# Side-chain changes in a nanobody designed against a BrnT family toxin

The target is a bacterial BrnT family toxin.

Target sequence: MKLEWDAAKAALNLQKHGVAFEDATRVFLDGGRIESYDGREAYGEDRWATIGQVYTAVLYVVYTVRHEDTIRIISARRALSHEQKQYREANA

Starting nanobody, numbered sequentially along the chain: QLQLVESGGGLVQAGGSMRLSCAASRNIGNYMMGWHRQAPGKQRELVAKIGGINIYYADSVKGRFTISRDNTKNTVYLQMNSLKVEDTAVYYCAAFDLGRNENYWGQGTQVTVSS

In silico complex, binder last:
Amino acid sequence: MKLEWDAAKAALNLQKHGVAFEDATRVFLDGGRIESYDGREAYGEDRWATIGQVYTAVLYVVYTVRHEDTIRIISARRALSHEQKQYREANA
Amino acid sequence: QLQLVESGGGLVQAGGSMRLSCAASRNIGNYMMGWHRQAPGKQRELVAKIGGINIYYADSVKGRFTISRDNTKNTVYLQMNSLKVEDTAVYYCAAFDLGRNENYWGQGTQVTVSS
């Protein structure tokens, strides 16, 4: 698995949400994470969302899967309370 | 809206094999699907998950259980080999829809492993 992102979008995400994409990559190390297709896009790249734990926070991360198992991070933020509930239920 | 129905459970001898199926009422290609189980007197636990690029197994079942899916049949499978008495539980199929903020659960199928 390779990880990539647009540096300008990472900077905007950090400013907007307080989450660095470098830290957000750790969501993929969480075996308890959940994911589903976020397929509102018609641009030829499918989008996915995942909820997982990074350090003491639960994050909501949007990404695309590129060829050869490359993941491109699009956005990352802290999960809302109902999203955190989904995460807990998926791990119980 | 999404309905999940498990089947394939029953009684099996330790060391044996069993295949569980989970039929979904609609297309499941967009969801991470999971198998969970609840043994008597215990909390429900995750057994396996299958998503777009990820497959996860609990340590207790690695090498013995295999999760798979057939999106053309809207069905998820759990192949269980080398079964142990400790695998006795009600097994539940789950789907996780982050876009609608909903988790869907089946009614469960009993698996009983006799020594």
């Amino acid at each position: 698995m390779k990880l990539e992102w647009d540096a300008a979008k990472a900077a905007l995400n950090l400013q907007k949400h307080g989450v660095a994409f470098e830290d957000a990559t750790r969501v993929f190390l969480d075996g308890g994470r959940i994911e589903s297709y976020d397929g509102r896009e018609a641009y030829g790249e499918d989008r996915w969302a995942t909820i997982g734990q990074v350090y003491t926070a639960v994050l909501y991360v949007v990404y695309t899967v590129r060829h050869e198992d490359t993941i491109r991070i699009i956005s990352a933020r802290r999960a809302l309370s109902h999203e955190q509930k989904q995460y807990r239920e998926a791990n119980a | 809206q999404l309905q999940l129905v498990e089947s394939g459970g029953g009684l099996v001898q330790a060391g044996g094999s069993m295949r569980l199926s989970c039929a979904a009422s609609r297309n499941i290609g967009n969801y991470m699907m999971g198998w969970h189980r609840q043994a008597p007197g215990k909390q429900r636990e995750l057994v396996a998950k299958i998503g777009g690029i990820n497959i996860y197994y609990a340590d207790s079942v690695k090498g013995r259980f295999t999760i798979s899916r057939d999106n053309t049949k809207n069905t998820v499978y759990l192949q269980m080999n080398s079964l142990k008495v400790e695998d006795t539980a009600v097994y539940y199929c789950a789907a996780f829809d982050l876009g609608r903020n909903e988790n869907y659960w089946g009614q469960g199928t009993q698996v009983t492993v006799s020594s």

All structures and outcomes described here are computed predictions, and none has been measured in an experiment.

## 1. Y56F/L98A/N103G

Y56F/L98A/N103G is a far poorer predicted binder than its parent, the starting design. In the parent, Y56 in CDR2 rests on target G31. In CDR3, L98 lies across target strand residues I34 to S36 and A49 to I51, while N103 hydrogen-bonds to target helix residues Q86 and E89. The variant cannot be placed reliably. Truncating the CDR3 side chains is a plausible cause, though the changes are not separated.

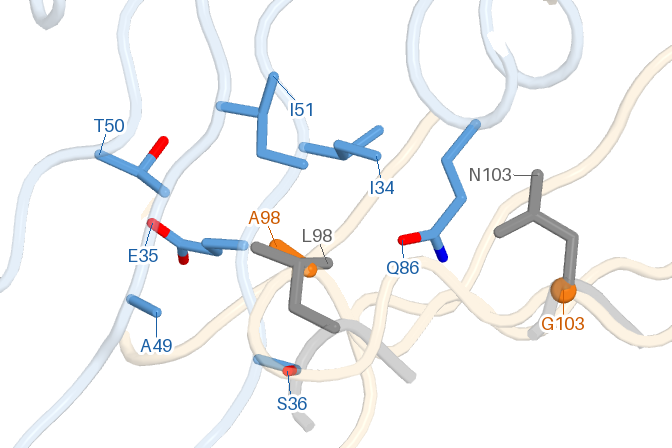
L98A and N103G (old side chains gray, new orange) overlaid on the parent's pose, with target residues including I34, I51 and Q86 in blue. Throughout, dashed lines are the polar contacts of just the one model drawn; the text follows the consensus of the predictions, so the two can differ.

## 2. K49N/N54E/D97T

K49N/N54E/D97T also gives a much poorer predicted binder, with no dependable pose. The parent's K49 hydrogen-bonds to the target backbone from G31 to R33, N54 to target E35, and the D97 backbone to target Q86. Asparagine may be too short to replace the lysine, and glutamate at 54 may repel target E35.

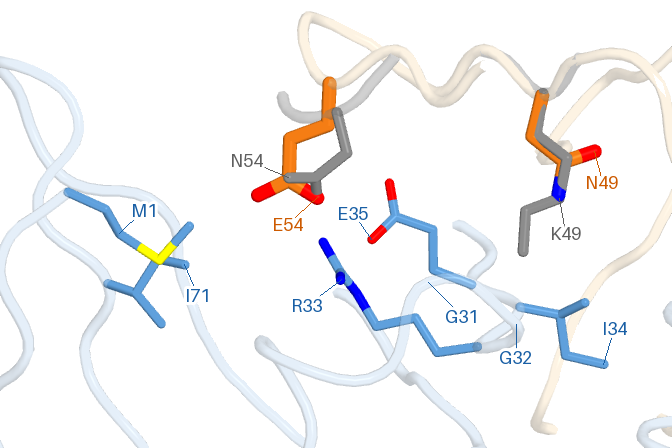
N54E and K49N on the parent's pose, near target G31 to E35.

## 3. M32Q

M32Q, in CDR1, yields a better predicted binder and becomes the parent. Methionine lies against target I34 and E35 and pairs backbone to backbone with the latter. Glutamine still touches target I34 and hydrogen-bonds to the E35 backbone, while binder N103 loses its packing against target Q86. An amide may suit this strand's polar backbone, but the contacts do not clearly explain the gain.

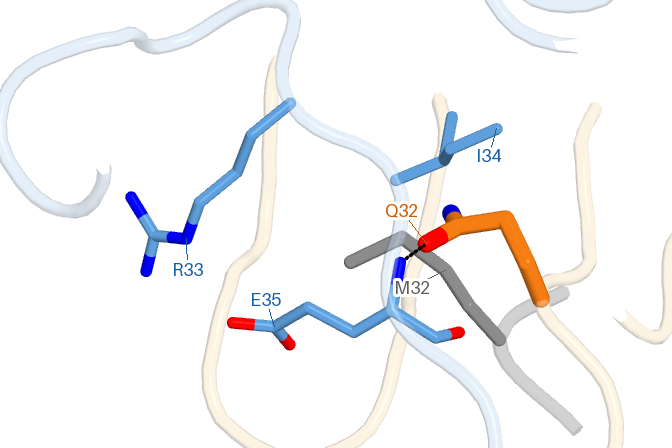
M32Q beside target R33, I34 and E35.

## 4. G52R/I53V/G99I

G52R/I53V/G99I is a better predicted binder and is carried forward. R52 keeps glycine's backbone hydrogen bond to target E35 and adds packing against target W48 and V65. The smaller V53 gives up isoleucine's contact with target I71 and its bond to E35, while I99 reaches target D38. New backbone bonds join binder L46 to target A92 and binder F96 to target S36. Covering nonpolar surface with arginine's long chain may help, although no change is isolated here.

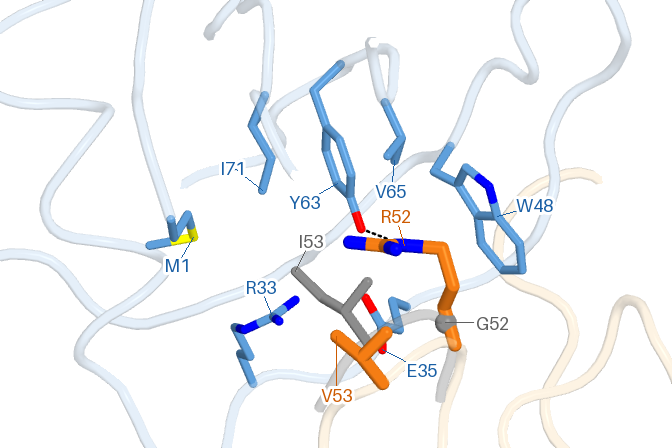
G52R and I53V with target E35, W48, V65 and I71.

## 5. R52F

R52F makes a poorer predicted binder, so arginine stays. Phenylalanine preserves the backbone bond to target E35 and the contacts with W48 and V65. In CDR3, however, F96 loses its bond to target S36 and L98 its packing against target E35. Simply covering the nonpolar patch seems insufficient to match arginine.

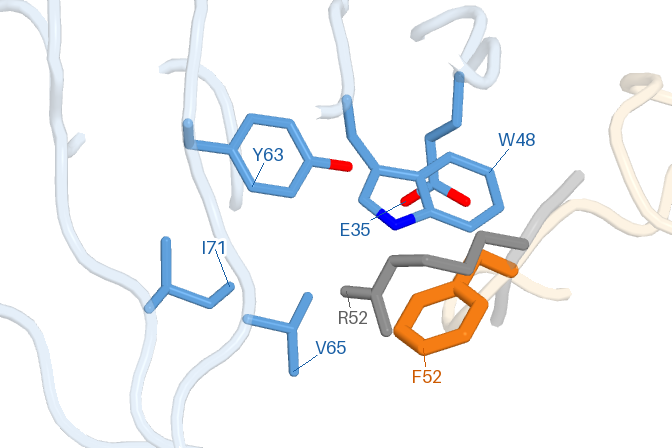
R52F among target E35, W48 and V65.

## 6. N54S/I99G

With N54S/I99G, the nanobody is a better predicted binder, and both changes are kept. N54 only grazes the target in the parent, whereas S54 hydrogen-bonds to target R33. Restoring G99 removes the contact with target D38. Meanwhile R52 forms a salt bridge with target E68 and V53 reaches target I71. Binder Q32 trades its earlier contacts for packing against target E35, and framework H36 leaves target A90. The smaller serine may let CDR2 settle more closely, though the glycine could also contribute.

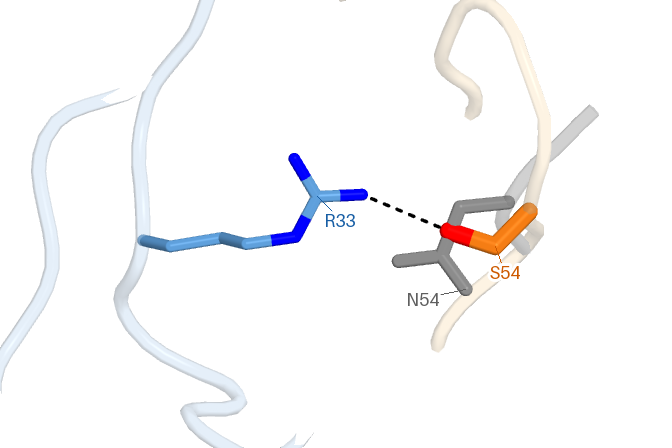
N54S beside target R33, with the old binder overlaid on the new pose.

## 7. N103M

N103M is a far poorer predicted binder and is set aside. Asparagine lies against target Q86 and hydrogen-bonds to both its side chain and its backbone, whereas methionine finds no lasting contact. Binder D97 also loses its bond to target Q86, though L98 gains one, and F96 leaves target A90. The short amide probably helps hold CDR3 against the helix.

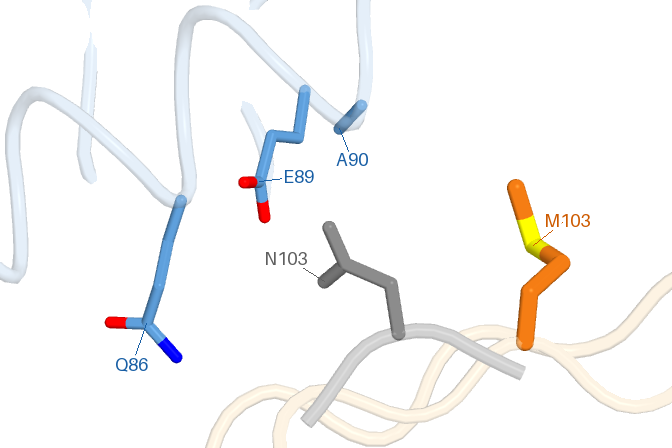
N103M near target Q86, E89 and A90.

## 8. R52K/Y56W/N101D

Combining R52K/Y56W/N101D produces a much poorer predicted binder whose placement is uncertain. In the parent, R52 touches target W48, V65 and E68, Y56 meets target G31, and N101 lies against target H82 and Q86. Lysine retains the charge but lacks arginine's flat guanidinium group, tryptophan adds bulk, and aspartate adds negative charge. Any of these could be responsible.

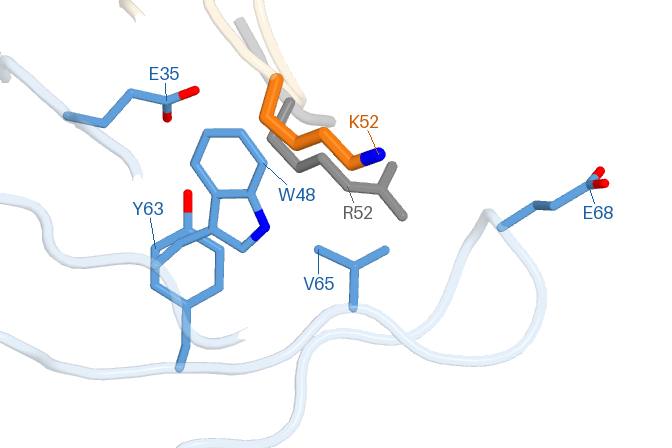
R52K with target W48, V65 and E68.

## 9. Y31E/E102P

Y31E/E102P is a far poorer predicted binder, again without a reliable pose. The parent's Y31 only brushes target S36 and W48, while the E102 backbone hydrogen-bonds to target Q86. Proline restricts the backbone and removes its amide hydrogen, which may distort CDR3. Losing the aromatic ring could also unsettle CDR1.

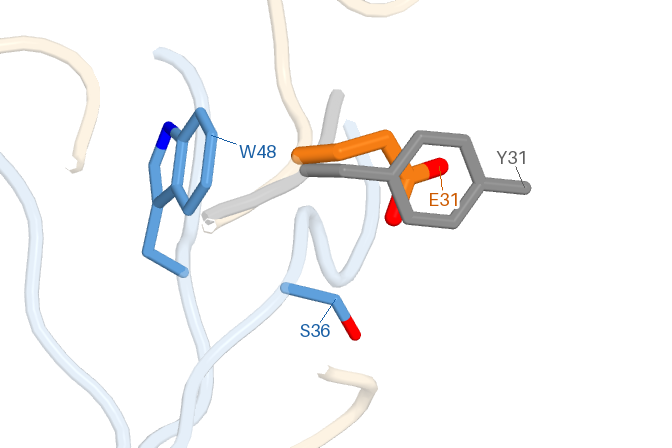
Y31E on the parent's pose, near target S36 and W48.

## 10. R52H/F96L/D97N

R52H/F96L/D97N leaves a much poorer predicted binder, for which no trustworthy complex emerges. Histidine is probably too short and too weakly charged to reproduce the R52 salt bridge to target E68. Leucine replaces the ring that spans target I34 and A90, and asparagine removes the charge of D97, whose backbone bonds to target Q86. Their separate costs are unknown.

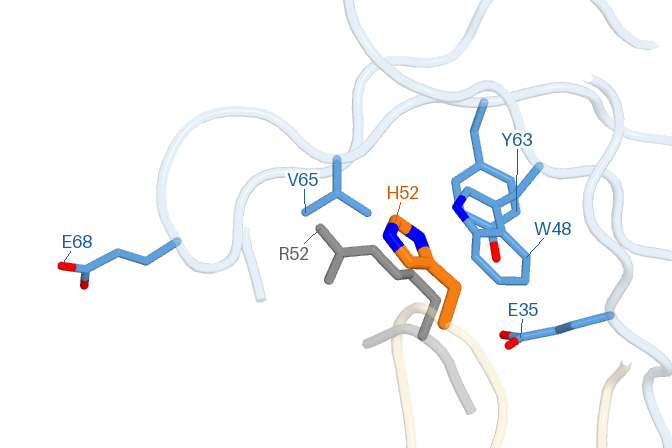
R52H beside target W48, V65 and E68.

## 11. Q32R/R52G/F96D

Q32R/R52G/F96D is likewise a far poorer predicted binder with an unresolved pose. Arginine replaces the glutamine lying against target E35, and glycine removes the side chain that reaches target W48, V65 and E68. Aspartate at 96 would put a charge against nonpolar target I34 and A90, which is likely to be costly.

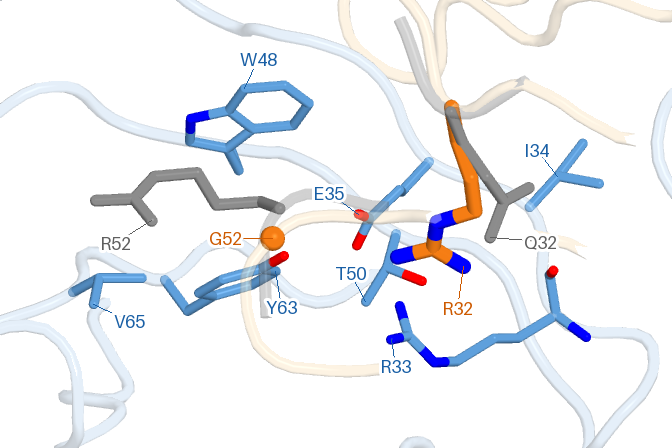
Q32R and R52G on the parent's pose, with target I34, E35, W48 and V65.

## 12. V53Y/E102K

V53Y/E102K gives a poorer predicted binder. Valine sits against target M1, Y63 and I71, whereas tyrosine lies against target W48, Y63 and V65. Binder R52 loses its contact with target V65 and its salt bridge to E68, suggesting that the ring competes for the same space. K102 retains the backbone bond to target Q86, though its reversed charge may still matter.

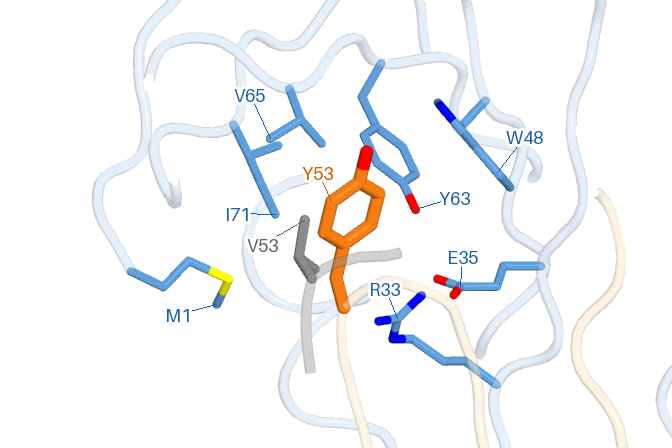
V53Y among target M1, W48, Y63, V65 and I71.

## 13. N103Q

N103Q is a poorer predicted binder than the parent. The longer side chain hydrogen-bonds to target E89 instead of Q86, and the binder's E102 backbone also loses its bond to target Q86. The penalty is smaller than with methionine, suggesting that an amide is useful here and that its reach matters too.

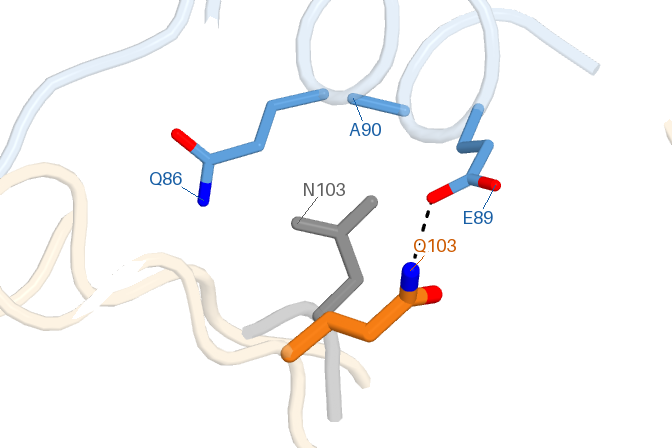
N103Q beside target Q86, E89 and A90.

## 14. G29N/D97K

G29N/D97K results in a much poorer predicted binder. G29 skims target W48, while N29 has no persistent contact, and K97 keeps the backbone bond to target Q86. The main losses lie elsewhere: binder N30 no longer pairs with the backbone of target Y37, and R52 parts from target V65 and E68. CDR1 may need glycine's flexibility, or the charge reversal may disturb CDR3.

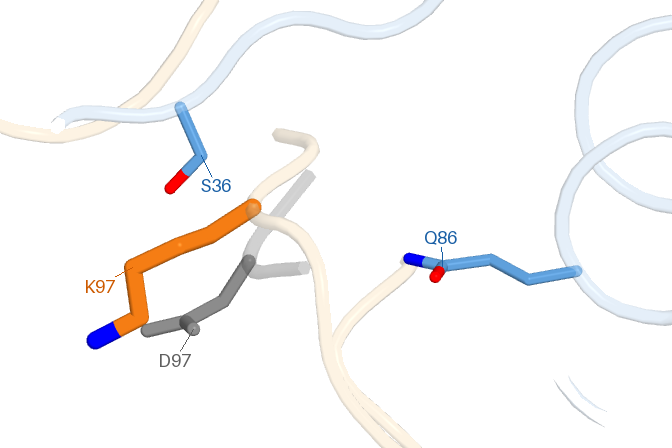
D97K with target S36 and Q86.

## 15. Y56R

Y56R alone makes a far poorer predicted binder. Arginine keeps tyrosine's contact with target G31 and adds a hydrogen bond to its backbone. Despite further gains at binder Q32 and N103, R52 loses its salt bridge to target E68 and V53 leaves target I71. The new bond may come at the expense of how the rest of CDR2 sits.

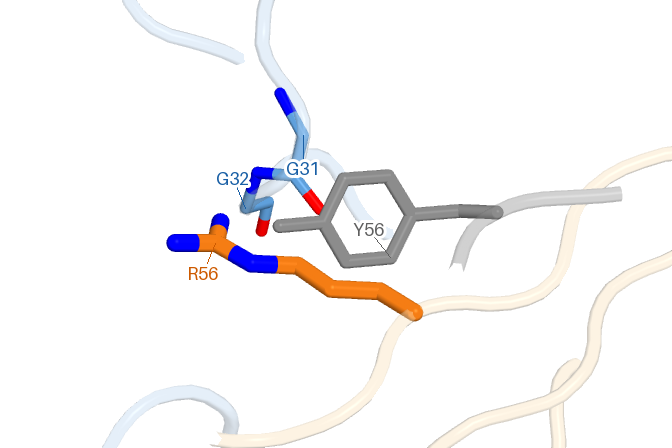
Y56R near target G31 and G32.

## 16. G51S/D97S

G51S/D97S is a much poorer predicted binder. Where G51 hardly meets target E35, serine packs against it and forms a hydrogen bond, and S97 preserves the backbone bond to target Q86. Yet binder R52, V53 and F96 lose their contacts with target E68, I71 and I34, respectively. A side chain at 51 may displace CDR2, although the loss of aspartate could contribute.

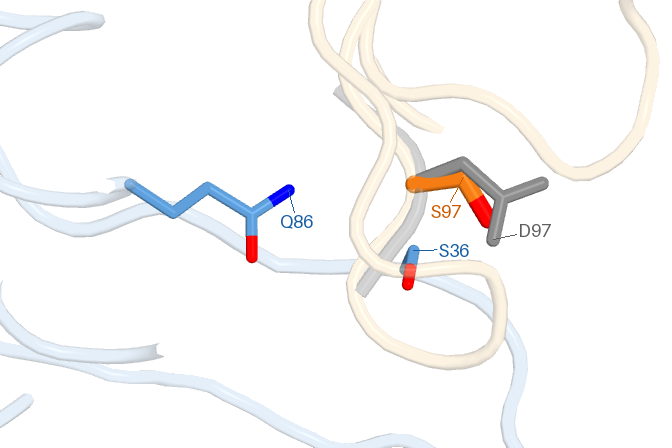
D97S beside target S36 and Q86.

## 17. Q32Y

With Q32Y, the design is a far poorer predicted binder. Glutamine touches target E35, whereas tyrosine spreads across target R33 to E35 and pairs with the E35 backbone. Framework H36 and R44 also gain contacts near the target's C-terminus. However, binder R52 loses target E68, V53 loses target I71, and E102 loses target Q86. The ring may shift the nanobody away from more valuable interactions.

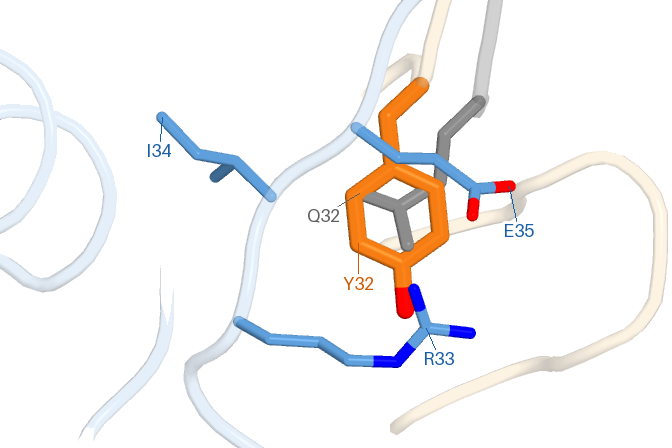
Q32Y with target R33, I34 and E35.

## 18. Y31F/N103Y

Y31F/N103Y yields a much poorer predicted binder that cannot be positioned with confidence. Y31F removes only a hydroxyl from a residue at the margin of the interface, while N103Y puts a bulky ring in place of the amide bonded to target Q86. Given the single changes at 103, the latter is the likelier cause.

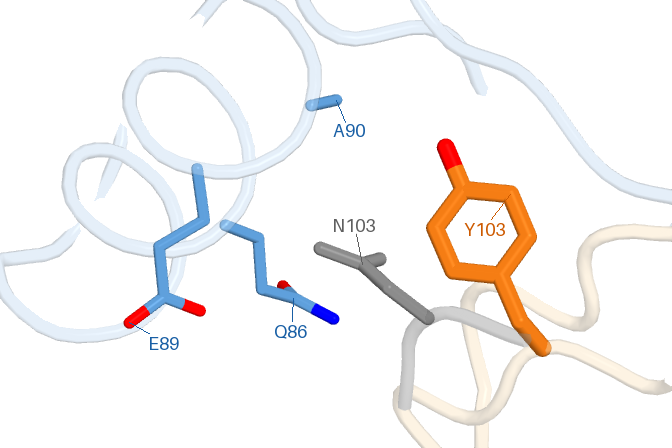
N103Y near target Q86, E89 and A90.

## 19. G29E/Y56L/N101E

G29E/Y56L/N101E is a far poorer predicted binder. Position 29 still only skims target W48, and L56 still meets target G31. E101 adds a hydrogen bond to target H82 but gives up asparagine's contact with target Q86. In CDR2, K49 loses its bond to target G31 and R52 its salt bridge to target E68. These indirect losses may explain the result, but cannot be assigned to one change.

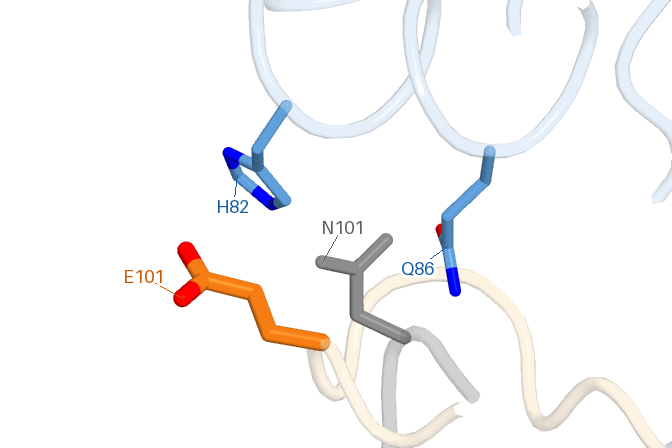
N101E beside target H82 and Q86.

## What the target asks of a binder

The best design is variant 6, a far better predicted binder than the start, with a confidently modelled interface. It carries M32Q/G52R/I53V/N54S.

Final sequence: QLQLVESGGGLVQAGGSMRLSCAASRNIGNYQMGWHRQAPGKQRELVAKIGRVSIYYADSVKGRFTISRDNTKNTVYLQMNSLKVEDTAVYYCAAFDLGRNENYWGQGTQVTVSS

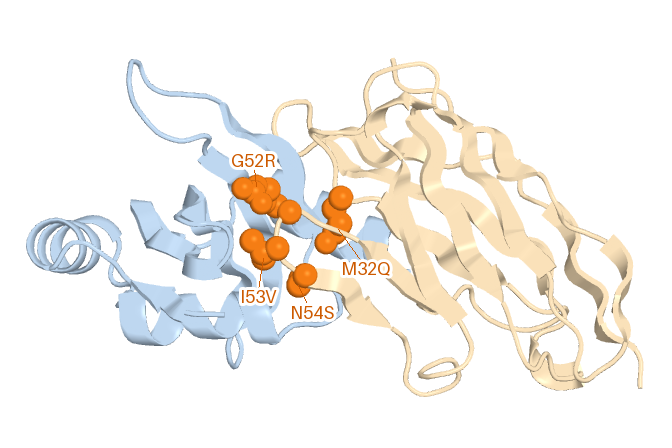
The final complex, with the target pale blue, the binder pale orange and side chains that differ from the start as orange spheres.

In CDR2, the predictions favor arginine at 52, lying across target W48 and V65 and pairing with E68. Compact neighbors accompany it: valine at 53 against target M1, Y63 and I71, and serine at 54 bonded to target R33. K49 and Y56 engage the target loop around G31. In CDR1, N30 pairs with the backbone of target Y37, and glutamine is preferred to methionine or tyrosine at 32.

In CDR3, the favored design sets hydrophobic F96 against target I34 and A90, and L98 across the target strands, although neither is changed in isolation. Target Q86 is held by the backbones of binder D97 and E102 and by N103, whose short amide is preferred to glutamine or methionine.

The predictions disfavor phenylalanine at 52, arginine at 56 and, less certainly, added bulk at 51 or 53. Several poorer predicted binders gain local contacts while losing the salt bridge to target E68 and the packing against target I71. A new contact is therefore best judged by whether the rest of the interface stays in place.